# Minibinder mutations against a Ceratocystis Copia-like domain protein

A tryptophan stood out on the target's largely helical binding site, among glutamines, small side chains and a run of glutamates. The target was a retrotransposon Copia-like N-terminal domain-containing protein from Ceratocystis, and the binder was an arginine-rich chain of 94 residues. All structures and binding effects here came from computation, with nothing measured.

Target sequence: MSGAVQMRVTLDGANWLEWKVELLKLLNTEGLIHVVLNSDAEELPSSDETLKTARIMVTGLNGNWAQQTNWCQEPAVAFETLREESSRFLGAKKKEAVNAILNPTYNGNVCDLWDQLRGHRDLLLEFEKVEAQSVTEDQDLLQRMAQALPQYLKDRVEFGLLRQDTTSKILGDMIDAEVDHQVAQAPPQAHCGTKEEEEDRKLLRLPSTRP

Starting binder: SRRRRARRAARRLIRASARSGEPIDLRYTDRNGERRSASFQAPRGYNGRESAVIRLIRYRLRRSKGKRLTVELPDGSTLTFELLPNGELVPVEE

Co-folded model of the target and the binder:
């Protein structure tokens, strides 16, 4: 089974993070991720690596987006150009992300709040690094999340951080506590998240920031 | 103001290439000290960002020995860019 490697996402600016994730997944599978992410390396990519990378990138572009880069023969330069142009579509979301991290709001579902805060952090790490510094690590983001939680959930976060538990364990303990609390007050049937969302987030753990 | 001057110089390059549709040669020294020429050609009517052109020039000069890139425009004038140690690209006055 051999076919052209093609992106399933077409760049429109507002979807930069989704487009980036799809591109990096494909490049990683082809052993080409260094072409766009390691631009400071002394060794240049080969002509074959450069051409392959460009061909994959173009499958995710049309119209004016392709025109932003069709003069450019370097995928690393094109990648940054597309990122910069995409940022022009994200002003409201960047402001929303800053506000949401400063003033998180618990709606009764810890998975929803955690997913929202991670999404906001991802956007700030991409485009507003100064604003993202205080929440770069999961521990810091969990502490910010805890500010919005009722005490019985806040305690789980604080104890888990003191014990140096993993993020996954702390979230699991909170999910269990949330379910137990809902059972004690009423017989609701509330459940959290899917595994498909977890798989997608694993790719976002690729080093998108440099300390 | 150095950033502003670099953007103006990059805009001149874009306009020169987009007006004629002709390639413009970018001359620089590679990592081995050898003189190189790269072609820059904007599509006719291109009204793109100066930052993209600056990024391309910085990409080339990051690995160059001389840290300078020279462009001869169709009107005979010359633009020269220098990459400073702090990573900033600046025009050099002629």
């Amino acid at each position: 089974m051999s076919g052209a490697v093609q992106m399933r996402v077409t760049l429109d600016g507002a979807n930069w993070l989704e487009w980036k994730v799809e591109l990096l997944k494909l490049l990683n599978t082809e052993g080409l991720i260094h072409v766009v992410l390691n631009s400071d390396a002394e060794e240049l990519p080969s002509s074959d690596e450069t051409l392959k990378t460009a061909r994959i990138m173009v499958t995710g572009l049309n119209g004016n987006w392709a025109q932003q880069t069709n003069w450019c023969q370097e995928p690393a330069v094109a990648f940054e150009t597309l990122r910069e142009e995409s940022s022009r579509f994200l002003g409201a979301k960047k402001k929303e992300a800053v506000n949401a991290i400063l003033n998180p709001t618990y709606n009764g579902n810890v998975c929803d709040l955690w997913d929202q805060l991670r999404g906001h952090r991802d956007l700030l790490l991409e485009f507003e690094k100064v604003e993202a510094q205080s929440v770069t690590e999961d521990q810091d983001l969990l502490q910010r999340m805890a500010q919005a939680l009722p005490q019985y959930l806040k305690d789980r976060v604080e104890f888990g951080l003191l014990r140096q538990d993993t993020t996954s364990k702390i979230l699991g303990d909170m999910i269990d506590a949330e379910v137990d609390h809902q059972v004690a007050q009423a017989p609701p049937q509330a459940h959290c998240g899917t595994k498909e969302e977890e798989e997608d987030r694993k790719l976002l753990r690729l080093p998108s920031t440099r300390p | 103001s150095r950033r502003r001057r670099a953007r103006r110089a990059a805009r001149r390059l874009i306009r020169a290439s987009a007006r004629s549709g002709e390639p413009i040669d970018l001359r620089y020294t590679d990592r081995n000290g050898e003189r190189r020429s790269a072609s820059f050609q904007a599509p006719r009517g291109y009204n793109g960002r100066e930052s993209a052109v600056i990024r391309l020039i910085r990409y080339r000069l990051r690995r160059s020995k001389g840290k300078r890139l020279t462009v001869e425009l169709p009107d005979g004038s010359t633009l020269t860019f220098e990459l400073l140690p702090n990573g900033e690209l600046v025009p050099v006055e002629e």

That tryptophan was the target's Trp71. The binder met it with a strand, the following loop and its second helix, which also ran along the target's Glu74 to Glu84. Every mutation was in the binder, and each variant was built on and compared with the reference, the best design up to that point.

## Tyr46Ser and Tyr59Arg

Tyr46, in the loop, packed on and hydrogen-bonded to the target's Trp71. Tyr59, in the second helix, lay against the target's Glu74, Ala76 and Val77. Replacing both scored far below the starting design, and no reliable pose emerged. Losing two aromatic rings probably removed useful packing, though their shares could not be separated.

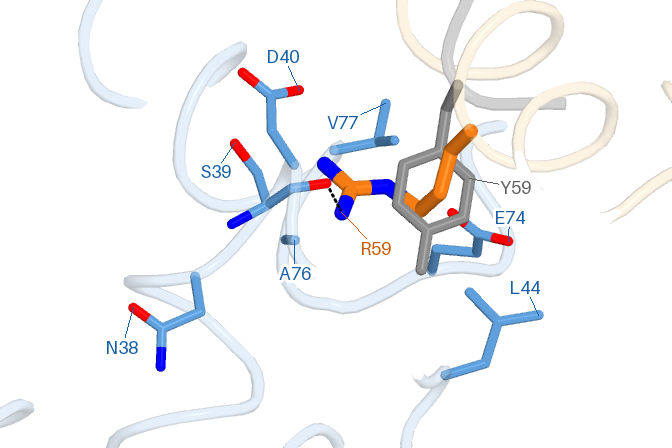
Tyr59Arg near target Glu74, Ala76 and Val77, with the old side chain gray, the new one orange and target residues blue. Only one of the repeated predictions is pictured each time, with dashes for its possible hydrogen bonds; the text follows the consensus of the predictions, so the two can differ.

## Pro43Tyr and Val53Leu

Loop residue Pro43 grazed the target's Asn70 and Trp71, and Val53 in the second helix only brushed Trp71. With both enlarged, computed binding went down. The pose was too uncertain to interpret, so crowding beside Trp71 was only a possible explanation.

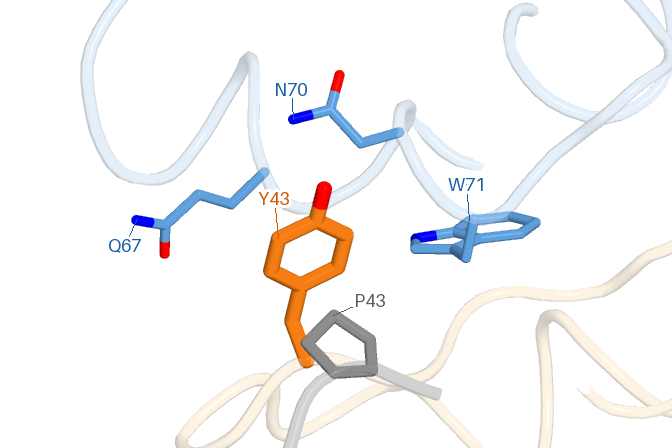
Pro43Tyr with target Gln67, Asn70 and Trp71.

## Arg49Asp and Leu56His

Arg49, in the loop, formed a salt bridge with the target's Glu85 while lying close to the like-charged Arg88. Leu56, in the second helix, rested on the target's Val77. The variant badly underperformed in silico and had no dependable pose. Aspartate may have been repelled by Glu85, or histidine may have been too polar for Val77.

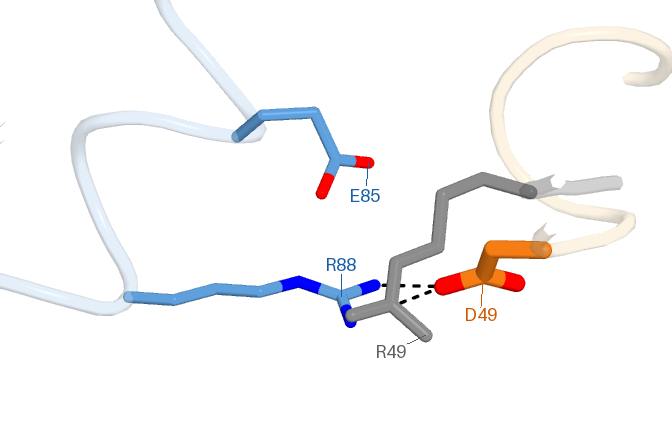
Arg49Asp with target Glu85 and Arg88.

## Ser39Ala and Gly48Leu

Neither the binder's Ser39, in the second strand, nor its Gly48, in the loop, had a steady contact with the target. The modelled interaction got much stronger, and this variant became the reference.

Leu48 packed on the target's Trp71, while Ala39 made no steady contact. The binder's Pro43 also settled on Trp71, and its Tyr46 moved from that ring to the target's Gln68. Covering the indole with leucine was the likelier source of the gain, although neither mutation was tried alone.

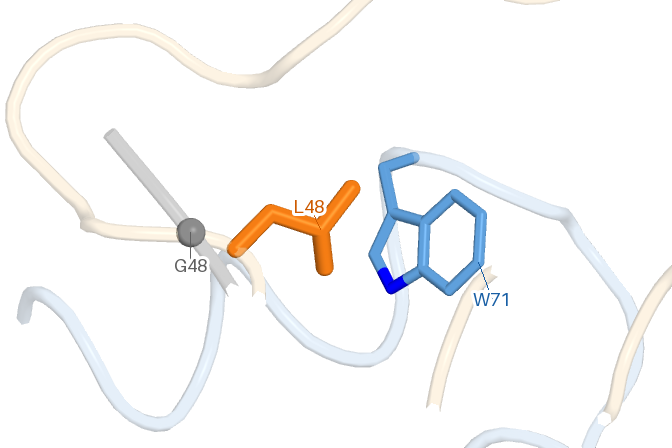
Gly48Leu with target Trp71.

## Phe40Val and Arg49Trp

Phe40, in the second strand, packed on the target's Trp71, and Arg49 paired with the target's Glu85 beside Arg88. Computed binding dropped sharply.

Val40 still touched Trp71, and Trp49 spread over the target's Trp65, Gln68, Thr81, Leu82 and Glu85. However, the binder's Ser51 and Arg55 lost hydrogen bonds to the target's Glu84 and Thr81, respectively. This variant alone could not show which mutation was responsible.

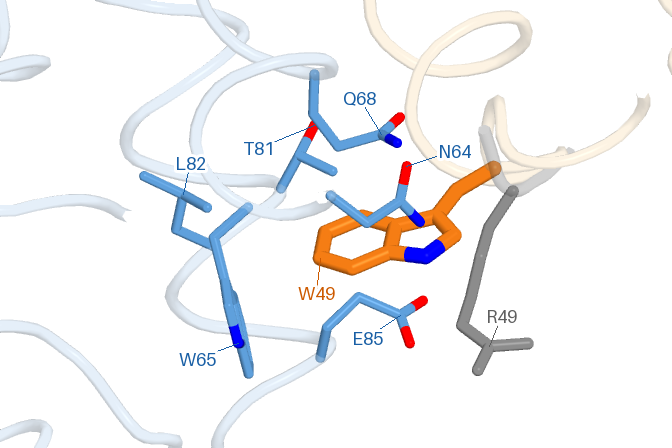
Arg49Trp with target Trp65, Gln68, Thr81, Leu82 and Glu85, the old binder laid onto the new pose.

## Tyr46Phe and Arg55Tyr

Tyr46 now lay against the target's Asn64, Gln67 and Gln68. Arg55, in the second helix, packed on the target's Val77 and Glu80, hydrogen-bonded to Thr81 and formed a salt bridge with Glu84. The pair scored below the reference.

Phe46 kept the glutamines but lost Asn64. Tyr55 kept the packing but neither polar link, a plausible cost on this acidic surface.

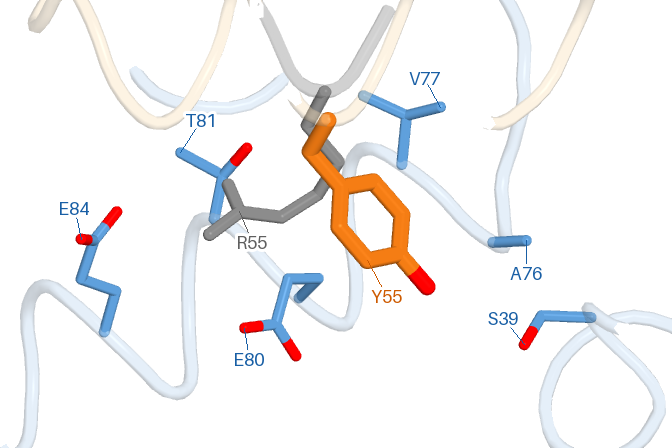
Arg55Tyr with target Val77, Glu80, Thr81 and Glu84.

## Ala52Val and Leu56Phe

Both positions lay in the second helix, where Ala52 touched the target's Trp71 and Leu56 fitted against Trp71, Cys72 and Val77. The modelled interaction became far weaker, and the binder could not be placed with confidence. One or both larger side chains may have overfilled the space beside Trp71.

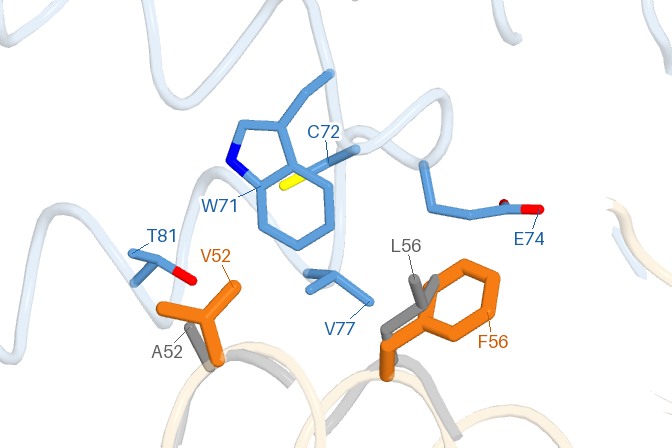
Leu56Phe and Ala52Val with target Trp71, Cys72 and Val77.

## Tyr59Trp

Tyr59 packed on the target's Leu44, Glu74, Ala76 and Val77. Tryptophan in its place underperformed in silico. It exchanged Leu44 for the target's Ser39 and added a hydrogen bond to Glu74. The contacts gave no clear explanation, though the larger ring may have fitted less well.

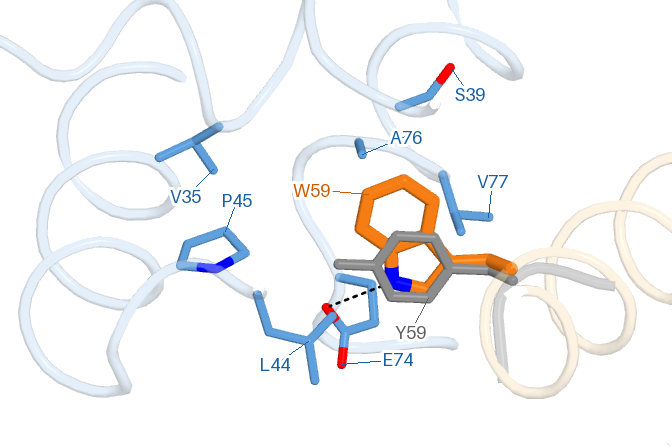
Tyr59Trp with target Ser39, Leu44, Glu74, Ala76 and Val77.

## Arg55Tyr

This time only Arg55 changed, with its salt bridge to the target's Glu84 and hydrogen bond to Thr81 at stake. Computed binding went down. Tyr55 again retained only the packing on the target's Val77 and Glu80. The lost polar links were the likely cause, and this mutation could have accounted for the earlier decline alongside Tyr46Phe.

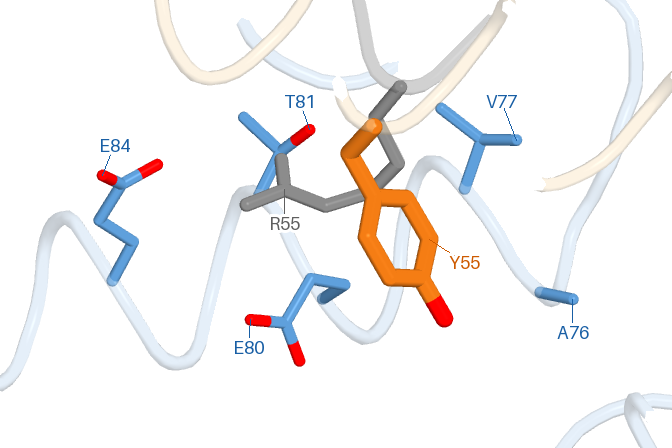
Arg55Tyr with target Ala76, Val77, Glu80, Thr81 and Glu84.

## Arg49Trp

Arg49, bridging to the target's Glu85 and pressed against Arg88, was replaced with Phe40 left intact. The variant outperformed the reference in silico and took its place.

Trp49 packed on the target's Trp65, Gln68, Thr81, Leu82 and Glu85, and its backbone hydrogen-bonded to Gln68. The binder's Gln41 and Asn47 gained backbone hydrogen bonds to the target's Trp71 and Gln68, respectively. Broad ring packing apparently outweighed a salt bridge made beside a like charge. The comparison also implicated Phe40Val in the earlier steep drop, perhaps because valine covered Trp71 less fully.

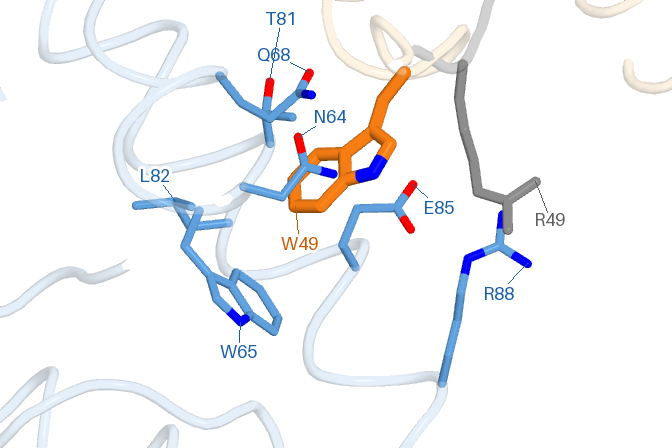
Arg49Trp with target Trp65, Gln68, Thr81, Leu82, Glu85 and Arg88.

## Arg3His and Arg55Tyr

Arg3, in the first helix, and Arg55 both formed salt bridges with the target's Glu84. In this reference, Arg55 also packed on the target's Glu80 and Thr81 and sat near the like-charged Arg83. The variant scored above the reference, and both mutations were carried forward.

His3 and Tyr55 each hydrogen-bonded to Glu84, and the tyrosine packed on Glu80, Thr81 and Glu84. Unlike in its earlier appearances, it had a polar partner, and the arginine it replaced may have been less well placed. The gain could have come from His3, from Tyr55 suiting the Trp49 background, or from both.

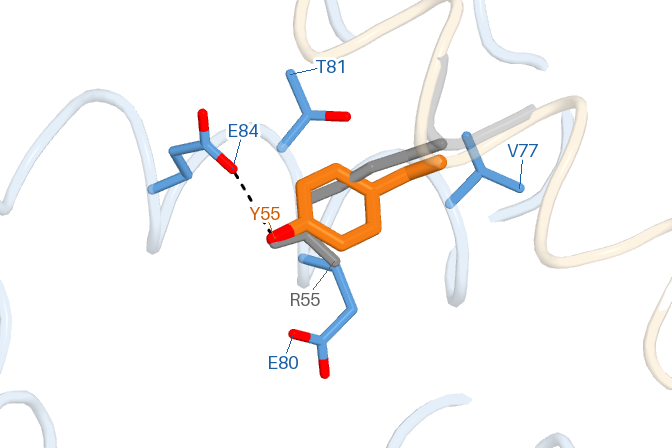
Arg55Tyr with target Val77, Glu80, Thr81 and Glu84.

## Tyr46Phe and Trp49Phe

Tyr46 packed on the target's Gln67 and hydrogen-bonded to its backbone, while Trp49 covered the target's Trp65, Gln68, Thr81 and Glu85. Computed binding was essentially unchanged, so the reference stayed.

Phe49 reproduced the tryptophan's contacts. Phe46 lost the hydrogen bond but packed on Gln67, Gln68 and Trp71. An aromatic ring seemed sufficient at each position, unless opposing effects cancelled.

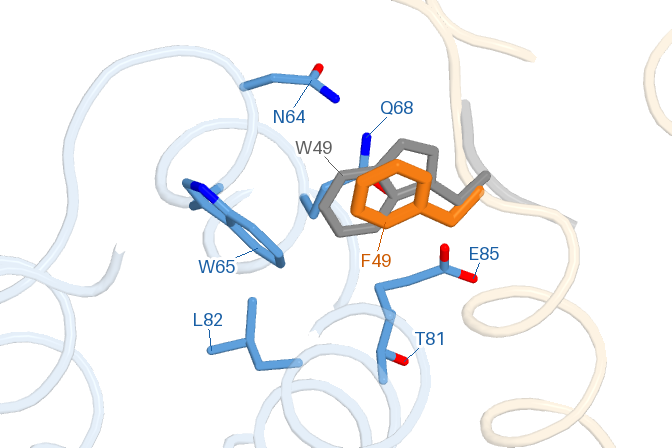
Trp49Phe with target Trp65, Gln68, Thr81 and Glu85.

## Trp49Arg

Trp49, lying on the target's Trp65, Gln68, Thr81 and Glu85, was returned to arginine. The modelled interaction weakened greatly.

Arg49 regained the salt bridge with Glu85 and its place beside the target's Arg88. The pose shifted, and the binder's His3, Gln41 and Tyr46 lost their hydrogen bonds to the target. The ring at position 49 therefore seemed to hold the wider interface in place.

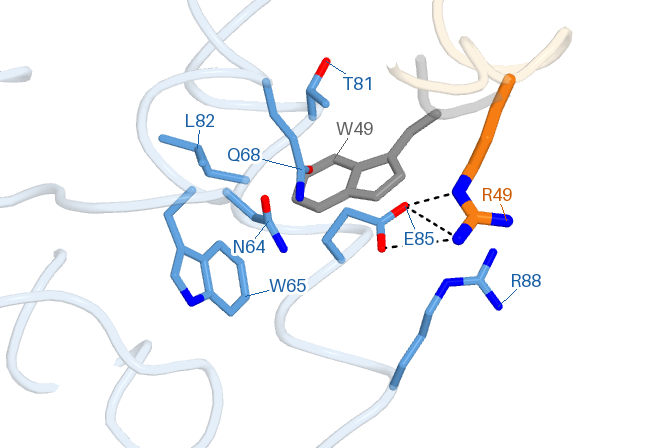
Trp49Arg with target Trp65, Gln68, Thr81, Glu85 and Arg88.

## Arg31Val and Leu56Ile

Arg31, in a loop, hydrogen-bonded to the backbone of the target's Glu42, and Leu56 touched the target's Trp71. The variant scored about level with the reference and was not kept.

Val31 had no steady contact, while Ile56 reached both Trp71 and the target's Val77. Arg31's bond appeared dispensable, or was offset by the isoleucine, which preserved leucine's size and nonpolar character.

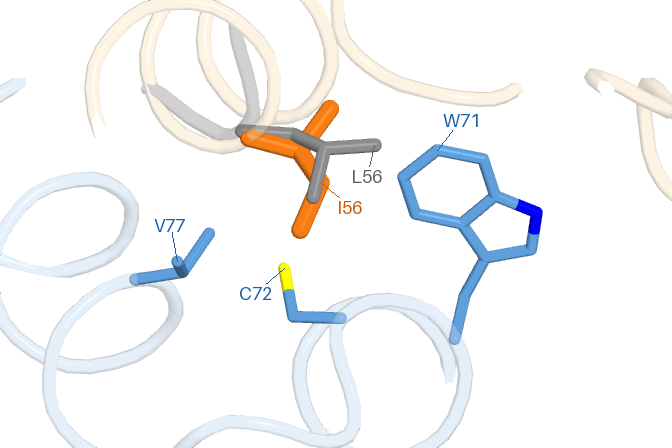
Leu56Ile with target Trp71, Cys72 and Val77.

## Arg7Gln and Leu48Asn

Arg7, in the first helix, formed salt bridges with the target's Glu84 and Glu85, close to Arg88. Leu48 packed on the target's Trp71. Computed binding fell steeply, leaving no trustworthy pose. A polar amide would be a poor cover for the indole, consistent with the gain when Leu48 arrived, but the lost charge at position 7 could also have mattered.

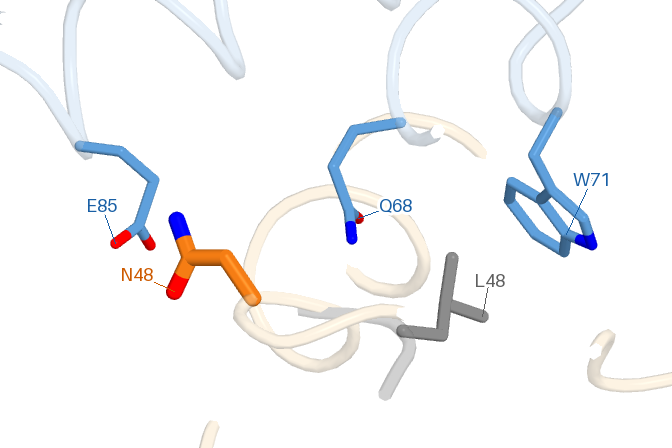
Leu48Asn with target Gln68, Trp71 and Glu85, the variant laid onto the earlier design's pose.

## Pro43Leu and Arg62Ala

Pro43 packed on the target's Trp71, and Arg62, in the second helix, formed a salt bridge with the target's Asp40. This variant scored far below the reference.

Leu43 still touched Trp71, but Ala62 made no steady contact. Hydrogen bonds from the binder's Gln41 to Trp71 and from its Arg63 to the target's Ser39 also disappeared. Losing the salt bridge, loosening the loop by removing proline, or both could have explained the drop.

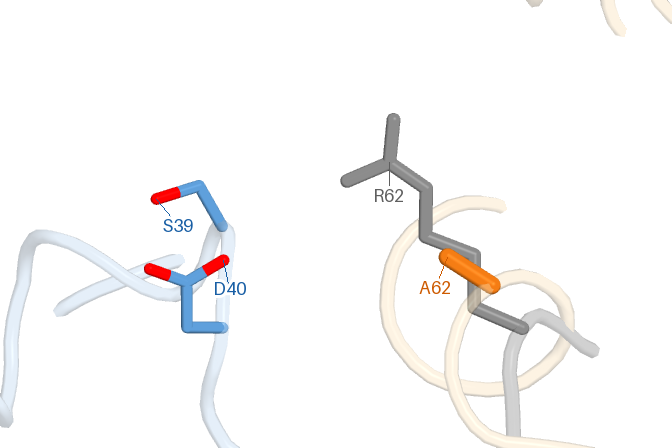
Arg62Ala with target Ser39 and Asp40.

## Trp49Arg and Tyr59Arg

Trp49 lay on the patch around the target's Trp65 and Gln68. Tyr59 hydrogen-bonded to the target's Glu74 and packed on Glu74, Ala76 and Val77. With arginine at both, the variant underperformed severely in silico and gave no credible pose. Trp49Arg had already caused a large drop alone, so this said little about Tyr59Arg.

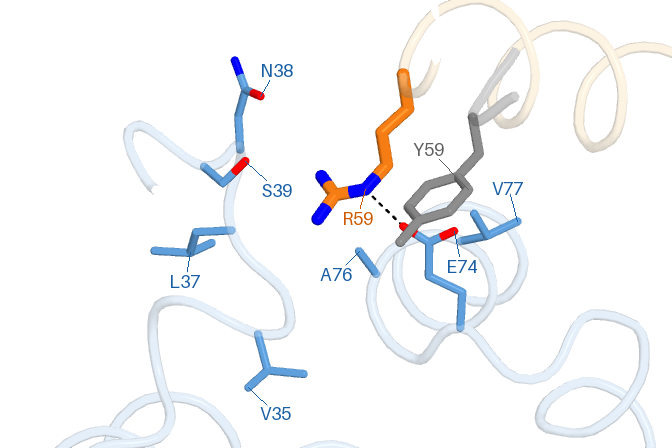
Tyr59Arg with target Glu74, Ala76 and Val77.

## The best design and what the target favored

The best design carried Arg3His, Ser39Ala, Gly48Leu, Arg49Trp and Arg55Tyr. Its computed binding was far above that of the starting design, and its interface was predicted with confidence.

Final binder: SRHRRARRAARRLIRASARSGEPIDLRYTDRNGERRSAAFQAPRGYNLWESAVIYLIRYRLRRSKGKRLTVELPDGSTLTFELLPNGELVPVEE

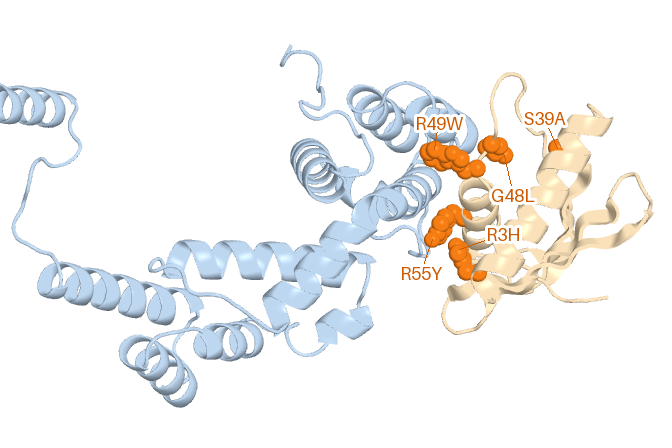
The final complex, with the target pale blue, the binder pale orange and side chains that differ from the start as orange spheres.

The predictions favored close nonpolar packing around the target's Trp71, supplied by the binder's Phe40, Pro43, Leu48, Ala52 and Leu56. Isoleucine appeared acceptable at 56. The clearest preference was an aromatic ring at binder position 49, against the target's Trp65, Gln68, Thr81 and Glu85. Tryptophan beat arginine there in two backgrounds, and phenylalanine seemed comparable. Position 46 appeared to accept tyrosine or phenylalanine, while 59 did better with tyrosine than tryptophan.

Around this core, the predictions favored polar partners for the target's acidic residues, although the evidence came mostly from paired mutations. The binder's His3, Arg7 and Tyr55 met the target's Glu84, Arg7 also met Glu85, and Arg62 met Asp40. Tyr55 featured in a gain only alongside His3 and Trp49, and lowered computed binding without them.

The changes to avoid, on these predictions, were a charged residue at binder position 49, valine at 40 and tryptophan at 59. Added bulk at 43, 52, 53 or 56, a polar residue at 48 or 56, and removal of Arg7, Tyr59 or Arg62 also warranted caution, though each was tested only alongside another mutation.